# Reading an antibody interface against a lysozyme inhibitor domain

The starting design was an antibody Fv that lay across several strands and neighbouring loops of its target, a C-type lysozyme inhibitor domain-containing protein from Alphaproteobacteria. All structures and outcomes here come from computation, and no affinity was measured.

Target: MSGFAAVALMLGLGLPAAANAEGARIVFDCTGADGTITRFVVAPVETDATGKGPIRVIFSGKTYDGVAASNRGPFQFGTEAEHFALLIEGEADGGGLKAQLHHATATASTLTPFTCETDI

Starting design: VH: QVQLKESGPGLVAPSQSLSITCTVSGFSLTDYGVNWIRQPPGKGLEWLGMIWHDGDTAYNSALKSRLSITKDNSKSQVFLKMNSLQTDDTARYYCARGLIKRSPLGDFAYWGQGTLVTVSA VL: DIQMTQTTSSLSASLGDRVTISCRASHDIELYLNWYQQKPDGTLKLLIYYAVFLLSGVPSRFSGSGSGTDYSLTISNLEQEDVATYFCQQDRKLPWTFGGGTKLEIK

Predicted complex (target, then binder):
Amino acid sequence: MSGFAAVALMLGLGLPAAANAEGARIVFDCTGADGTITRFVVAPVETDATGKGPIRVIFSGKTYDGVAASNRGPFQFGTEAEHFALLIEGEADGGGLKAQLHHATATASTLTPFTCETDI
Amino acid sequence: QVQLKESGPGLVAPSQSLSITCTVSGFSLTDYGVNWIRQPPGKGLEWLGMIWHDGDTAYNSALKSRLSITKDNSKSQVFLKMNSLQTDDTARYYCARGLIKRSPLGDFAYWGQGTLVTVSA
Amino acid sequence: DIQMTQTTSSLSASLGDRVTISCRASHDIELYLNWYQQKPDGTLKLLIYYAVFLLSGVPSRFSGSGSGTDYSLTISNLEQEDVATYFCQQDRKLPWTFGGGTKLEIK
Repeated sequence: MSGFAAVALMLGLGLPAAANAEGARIVFDCTGADGTITRFVVAPVETDATGKGPIRVIFSGKTYDGVAASNRGPFQFGTEAEHFALLIEGEADGGGLKAQLHHATATASTLTPFTCETDI
Repeated sequence: QVQLKESGPGLVAPSQSLSITCTVSGFSLTDYGVNWIRQPPGKGLEWLGMIWHDGDTAYNSALKSRLSITKDNSKSQVFLKMNSLQTDDTARYYCARGLIKRSPLGDFAYWGQGTLVTVSA
Repeated sequence: DIQMTQTTSSLSASLGDRVTISCRASHDIELYLNWYQQKPDGTLKLLIYYAVFLLSGVPSRFSGSGSGTDYSLTISNLEQEDVATYFCQQDRKLPWTFGGGTKLEIK
């Protein structure tokens, strides 16, 4: 599946579109407690019909490899030294999705609550 | 289909006020914000301001003292008012909508055709 | 305010060429960069959002790249319909700001 996406892009050029052309990438625009917007883009690499499998996540100006448990997450991504999990907890009052970002390093672990909007 | 259309006065005298209406269809103003952008003839694009889905506003600080953006959700209309017009306010004025419902980000996936406003004595 | 600079204001190329248009931000914009095409009739279209993502319906010969303060739009296999002015725009921090535009012509 990941090779399929890469081959399509190599032949077609100009489109990071294997994620776009072959299934919807998921855009989350997440609002924190201070009103700041954080964008997560979840691009499937090789996921099944429920959205489970390898993903790529673009967040905070960086691209991370990761894995999704489903189209509704959890989405786990990062490196060995710095791990993130975007957890979708349900629907918020007034629309949108309740979510948390778990951020873990060797010495620290935090949960940041968000209300997220998505294009799906 | 998502559509936005600007309607404005065409010609306005200096020192007067500009009023432009953006009429939208295919989406609700309670779901998406609307942005205003202008382009003087032969020049680049300048963001003027926006009104969010919830009615909150933001303005380009260079123009903030002269701008007012309001809306009527039930009529699917957004209104731009600009006071104290000068000749360098001559431009094509556009309204635009972002990509994601309720997101304030400026990835303007849908644009109106723009309306030309000429400020001339 | 974040300043957006497109140093090349006009660019001339041949059909079939690969063309790269550059955009620089005064501050790190963390991929919060969009590319627009403006046709000669004034019509505006979003091509690329979040630096690298092609909007649905945009031809695959368009691609975006970059990070930090430096970004590029690439058009492969240039076609006559690509005659337009191209603007970059940041949406990292209000006010949203645009580059000065790059006018692309076929020679």

Numbering runs sequentially along each chain, without an antibody scheme. Binder residues carry VH or VL, and the rest belong to the target.

CDR-H3 covered one side of the site. VH I100 lay against V27, D29 and E117 to D119, VH S103 hydrogen-bonded to D29, and VH P104 and VH L105 rested on I37. VH R102 formed a salt bridge with E117, and VH D107 another with R39. On the other side, VL Y32, VL Y50 and VL F53 together covered R25, R39, V41 and I58, while VL L31 met G61.

Each variant was made from, and compared with, the best design up to that point, called the working design.

## VL Y32Q

Swapping this CDR-L1 tyrosine for glutamine made predicted binding much weaker. The tyrosine had leaned against R39 and hydrogen-bonded to its backbone, whereas the variant could not be placed reliably. Glutamine can form hydrogen bonds too, but probably lacked the reach and flat surface to do both jobs.

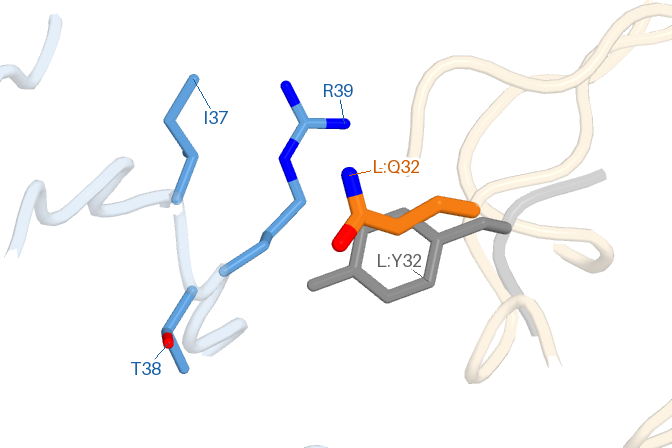
VL Y32Q beside target I37, T38 and R39, with the old side chain gray, the new one orange and target residues blue. The close-ups each come from a single predicted structure, whose polar contacts are dashed; a bond that most other predictions lack is treated as absent in the text.

## VH L105S

Predicted binding fell sharply with serine at this CDR-H3 position. Leucine had made a nonpolar contact with I37, and without it no dependable pose emerged. A small, polar side chain is probably a poor cover for that hydrophobic spot.

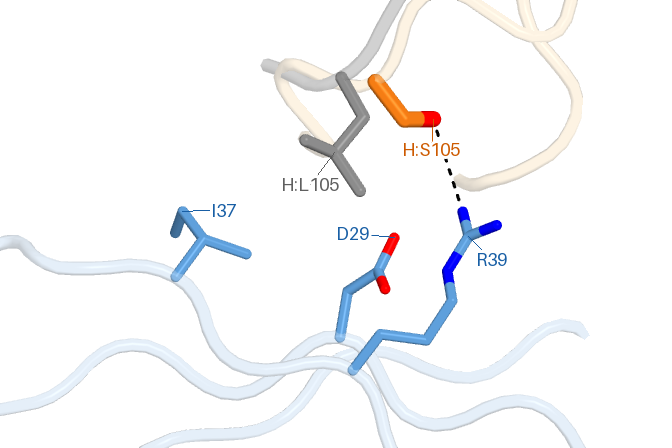
VH L105S with target D29, I37 and R39.

## VH S103I and VL L54S

Together these swaps gave far weaker predicted binding and an uncertain pose. Isoleucine could not supply the hydrogen bond from VH S103 to D29, whereas VL L54 in CDR-L2 had only grazed R25. That makes the VH swap the likelier cause, though the two were not separated.

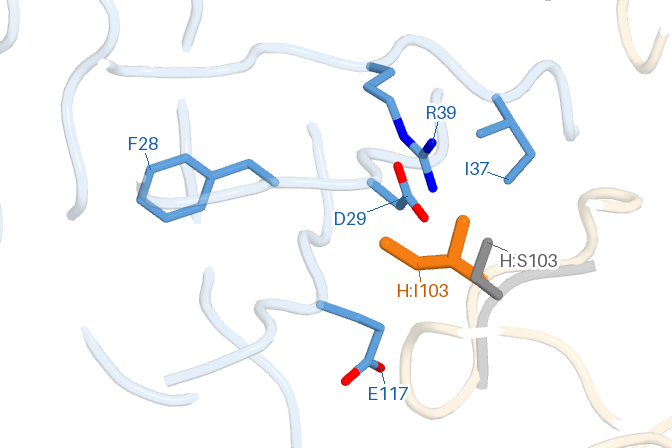
VH S103I overlaid on the earlier pose, near target D29, I37 and R39.

## VL F53W and VL L54F

Enlarging both CDR-L2 residues left predicted binding much weaker. VL F53 had fitted against R25, V41 and I58, with VL L54 at the margin. The bulkier rings may have crowded the site or distorted the loop, but the model was too uncertain to show which.

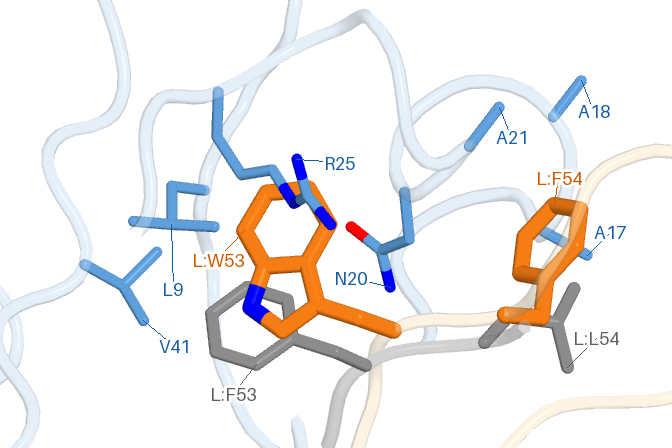
VL F53W and VL L54F, with target residues including R25 and V41.

## VL D91A

Alanine at this CDR-L3 position gave stronger predicted binding, and the variant became the working design. Neither side chain touched the target consistently. Elsewhere, VH I100 lost D119 and VH D107 came near the like-charged D29, neither of which explains a gain. Removing a charge may have helped the surrounding loops settle.

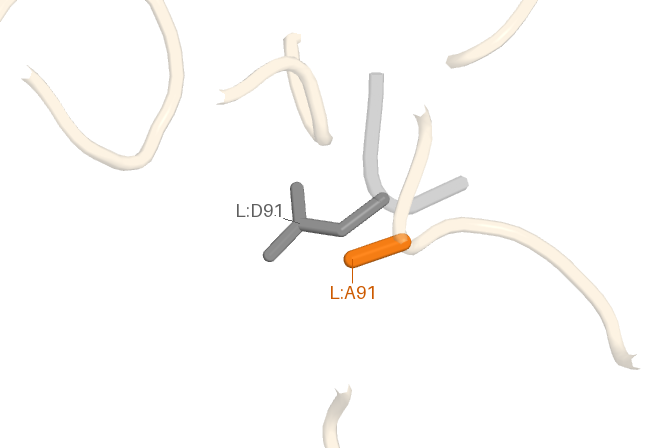
VL D91A, with no target residue close enough to draw.

## VH K101R

Although this CDR-H3 swap kept the positive charge, predicted binding was weaker. Lysine had rested against D119, with a hydrogen bond between their backbones, while arginine merely brushed E117. VH I100 regained D119, but VH R102 lost its salt bridge to E117, suggesting that the larger side chain disturbed the loop's alignment.

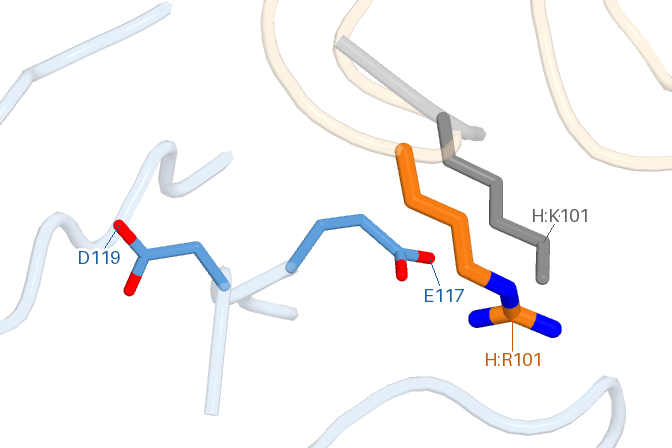
VH K101R with target E117 and D119.

## VH D107N

Replacing this CDR-H3 aspartate with its neutral amide greatly weakened predicted binding, leaving no trustworthy pose. Asparagine should have eased any repulsion from D29, but it could not form the salt bridge with R39. That attraction apparently mattered more.

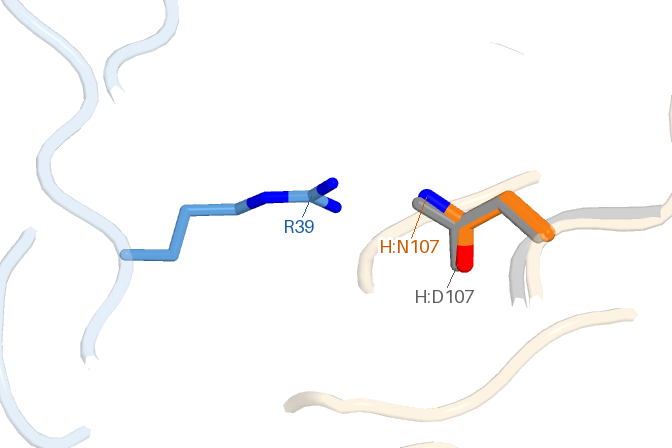
VH D107N overlaid on the earlier pose, beside target R39.

## VH K101N and VH D107R

This pair also produced much weaker predicted binding. It replaced the lysine beside D119 and put a positive charge opposite R39, and the complex could not be modelled with confidence. Losing the salt bridge could account for that, given VH D107N, but the share of VH K101N is unknown.

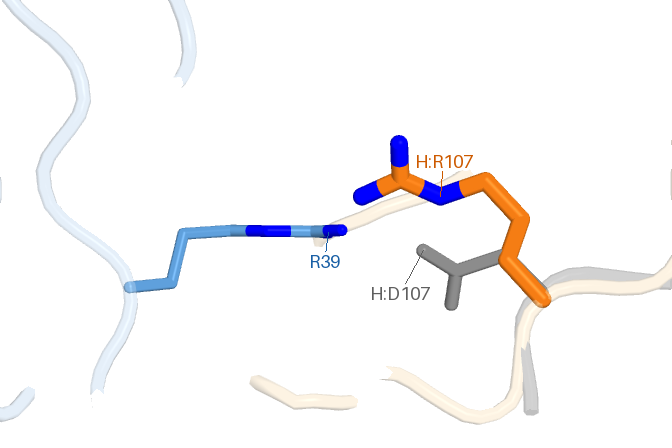
VH D107R overlaid on the earlier pose, beside target R39.

## VL Y50M

Predicted binding was essentially unchanged with methionine in this CDR-L2 position, so the tyrosine stayed. Methionine kept R39 and V41 but lost I58, while VL E30 picked up G61 and the framework residue VL Y49 picked up V27. A long, flexible side chain seemed an adequate substitute for the ring, perhaps helped by those new contacts.

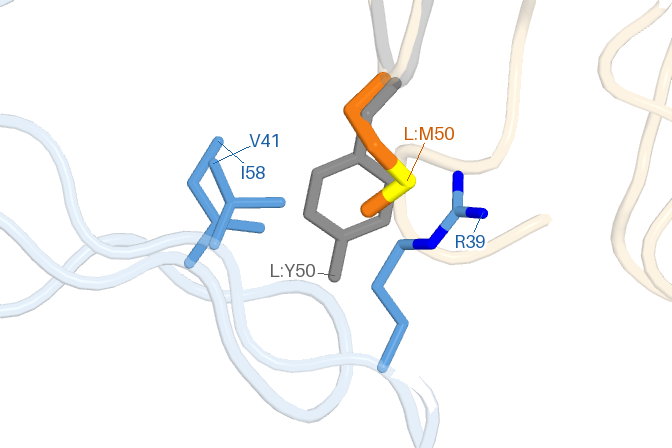
VL Y50M with target R39, V41 and I58, the old binder overlaid on the new pose.

## VH S103E

With glutamate here, predicted binding was far weaker and the pose unresolved. Serine had offered D29 a small hydrogen-bonding partner. Glutamate brought extra bulk and a negative charge to that acidic residue, and probably suited it on neither count.

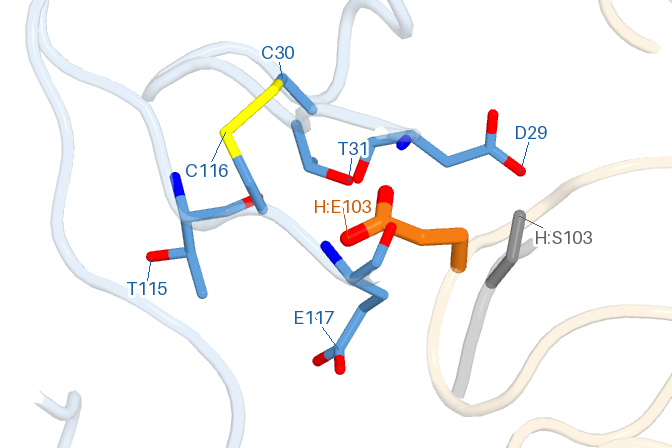
VH S103E overlaid on the earlier pose, near target D29, T31 and E117.

## VL Y50V

Valine weakened predicted binding. It still met V41 and I58 but no longer reached R39, and the pose shifted, with VH I100 regaining D119. Since methionine had kept R39 and been tolerated, the length to reach that arginine seemed more important than aromaticity.

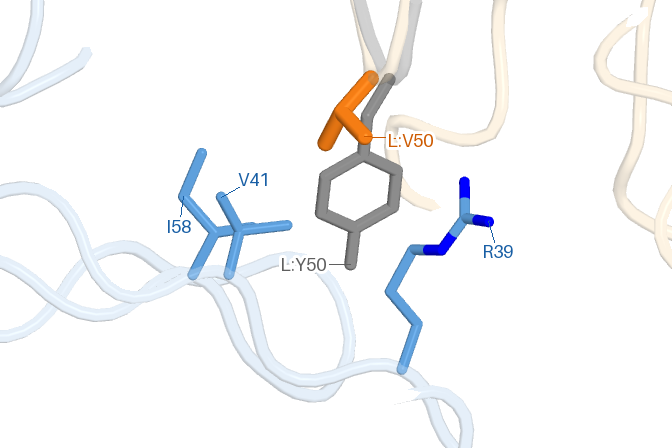
VL Y50V with target R39, V41 and I58, the old binder overlaid on the new pose.

## VH S103T and VL Y32F

These two conservative swaps made predicted binding much weaker, with no reliable placement. Threonine added a methyl group beside D29, and phenylalanine removed the hydroxyl that had probably bonded to the R39 backbone. Either could have been responsible.

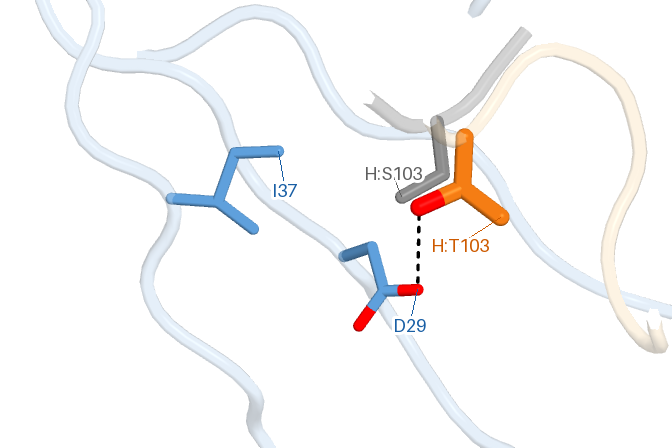
VH S103T with target D29 and I37.

## VH P104R

Predicted binding grew stronger with arginine, which joined VL D91A in the working design. Like proline, it lay against I37, which its aliphatic stem could cover, and VH I100 gained a contact with I120. No new salt bridge appeared, so the benefit may have come from freeing the CDR-H3 backbone.

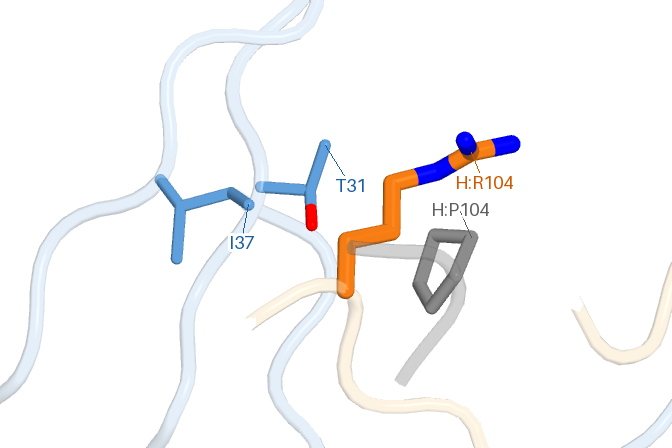
VH P104R with target T31 and I37.

## VH L105I and VL V52T

The pair strengthened predicted binding, and both swaps were carried forward. Where leucine had met only I37, isoleucine also touched D29 and R39, although VH I100 lost E117, T118 and I120. VL position 52, in CDR-L2, made no lasting target contact as either residue. A better fit of the branched isoleucine is plausible, but neither swap was tested alone.

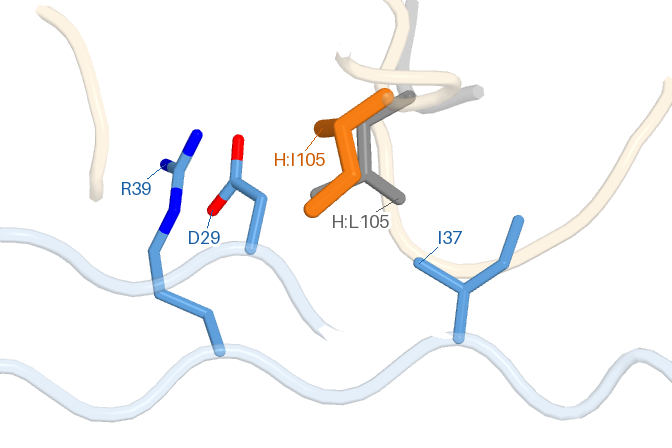
VH L105I with target D29, I37 and R39.

## VH I100G

Removing this side chain gave weaker predicted binding. Isoleucine had still covered V27, whereas glycine only skimmed D119 and I120. A new contact between VH R102 and G95 apparently did not make up for the lost hydrophobic surface and a looser backbone.

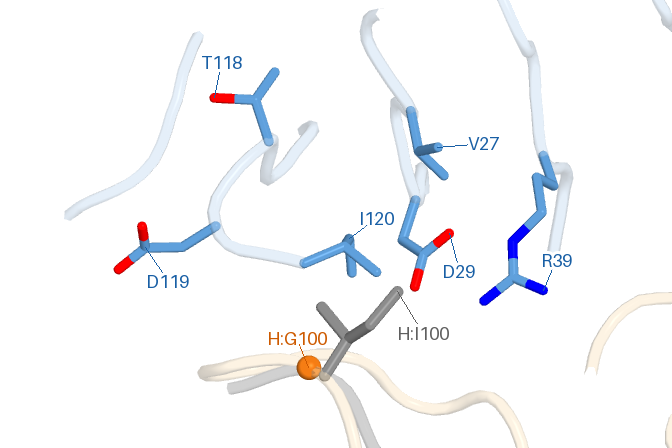
VH I100G with target residues including V27, D119 and I120.

## VL L31I and VL F53Y

Predicted binding dropped steeply with this pair, and the pose became uncertain. VL L31 had sat against G61, and VL F53 against R25 and V41. Moving the branch point could have spoiled the first fit and adding a hydroxyl the second, but this variant could not distinguish them.

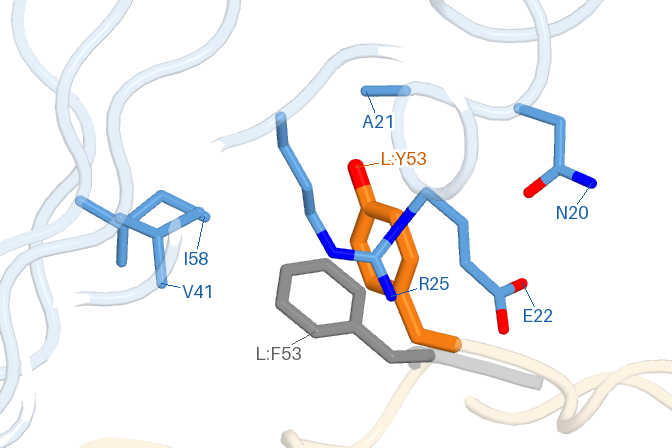
VL F53Y overlaid on the earlier pose, near target R25, V41 and I58.

## VL L31I

On its own, this swap left predicted binding weaker. Isoleucine still touched G61, so the contacts offer no clear explanation. The loss was smaller than with the pair, which suggests that VL F53Y had added harm of its own.

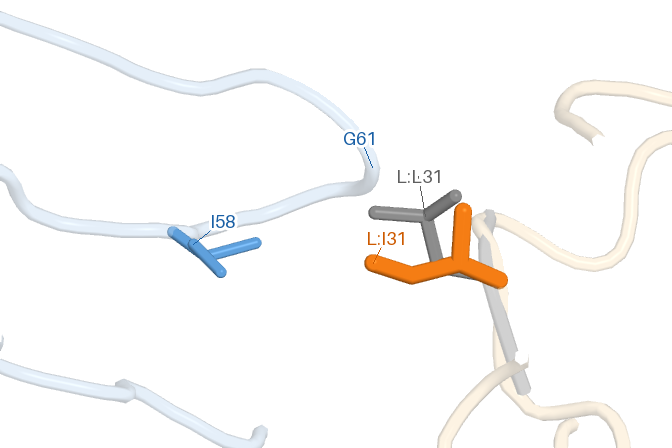
VL L31I with target I58 and G61.

## The resulting design

The best design overall carried VH P104R, VH L105I, VL V52T and VL D91A. Its predicted binding was much stronger than the starting design's, and its interface was modelled with confidence.

Final design: VH: QVQLKESGPGLVAPSQSLSITCTVSGFSLTDYGVNWIRQPPGKGLEWLGMIWHDGDTAYNSALKSRLSITKDNSKSQVFLKMNSLQTDDTARYYCARGLIKRSRIGDFAYWGQGTLVTVSA VL: DIQMTQTTSSLSASLGDRVTISCRASHDIELYLNWYQQKPDGTLKLLIYYATFLLSGVPSRFSGSGSGTDYSLTISNLEQEDVATYFCQQARKLPWTFGGGTKLEIK

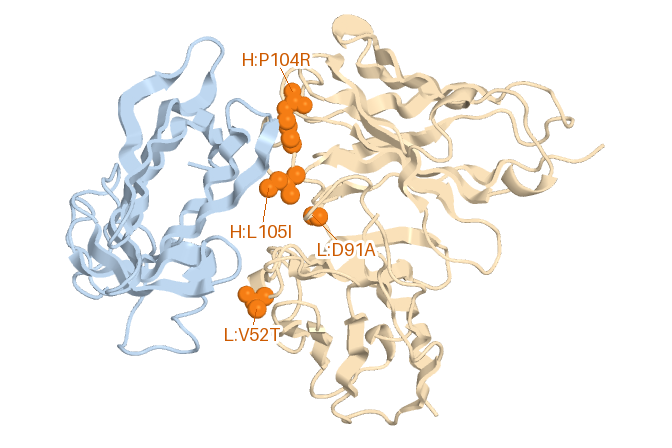
The final complex, with the target pale blue, the binder pale orange and side chains that differ from the start as orange spheres.

## What this target wants from a binder

The predictions favored surrounding R39 with an acid at VH 107, a tyrosine at VL 32 to bond to its backbone, and a long side chain, tyrosine or methionine, at VL 50. At D29 they favored the small serine at VH 103, although two of its three replacements came with another swap. Along E117 to D119, they favored lysine at VH 101, beside the salt-bridging VH R102.

Nonpolar residues carried the rest: isoleucine at VH 100 over V27, isoleucine or leucine at VH 105 over I37, phenylalanine at VL 53 against R25 and V41, and leucine at VL 31 against G61. Arginine at VH 104 and alanine at VL 91 were also preferred, possibly through effects on the loops.

The models argued against removing the charge opposite R39, placing an acid at VH 103, or shortening the side chains that cover V27, I37 and R39. Even similar residues, such as arginine at VH 101 or isoleucine at VL 31, weakened predicted binding.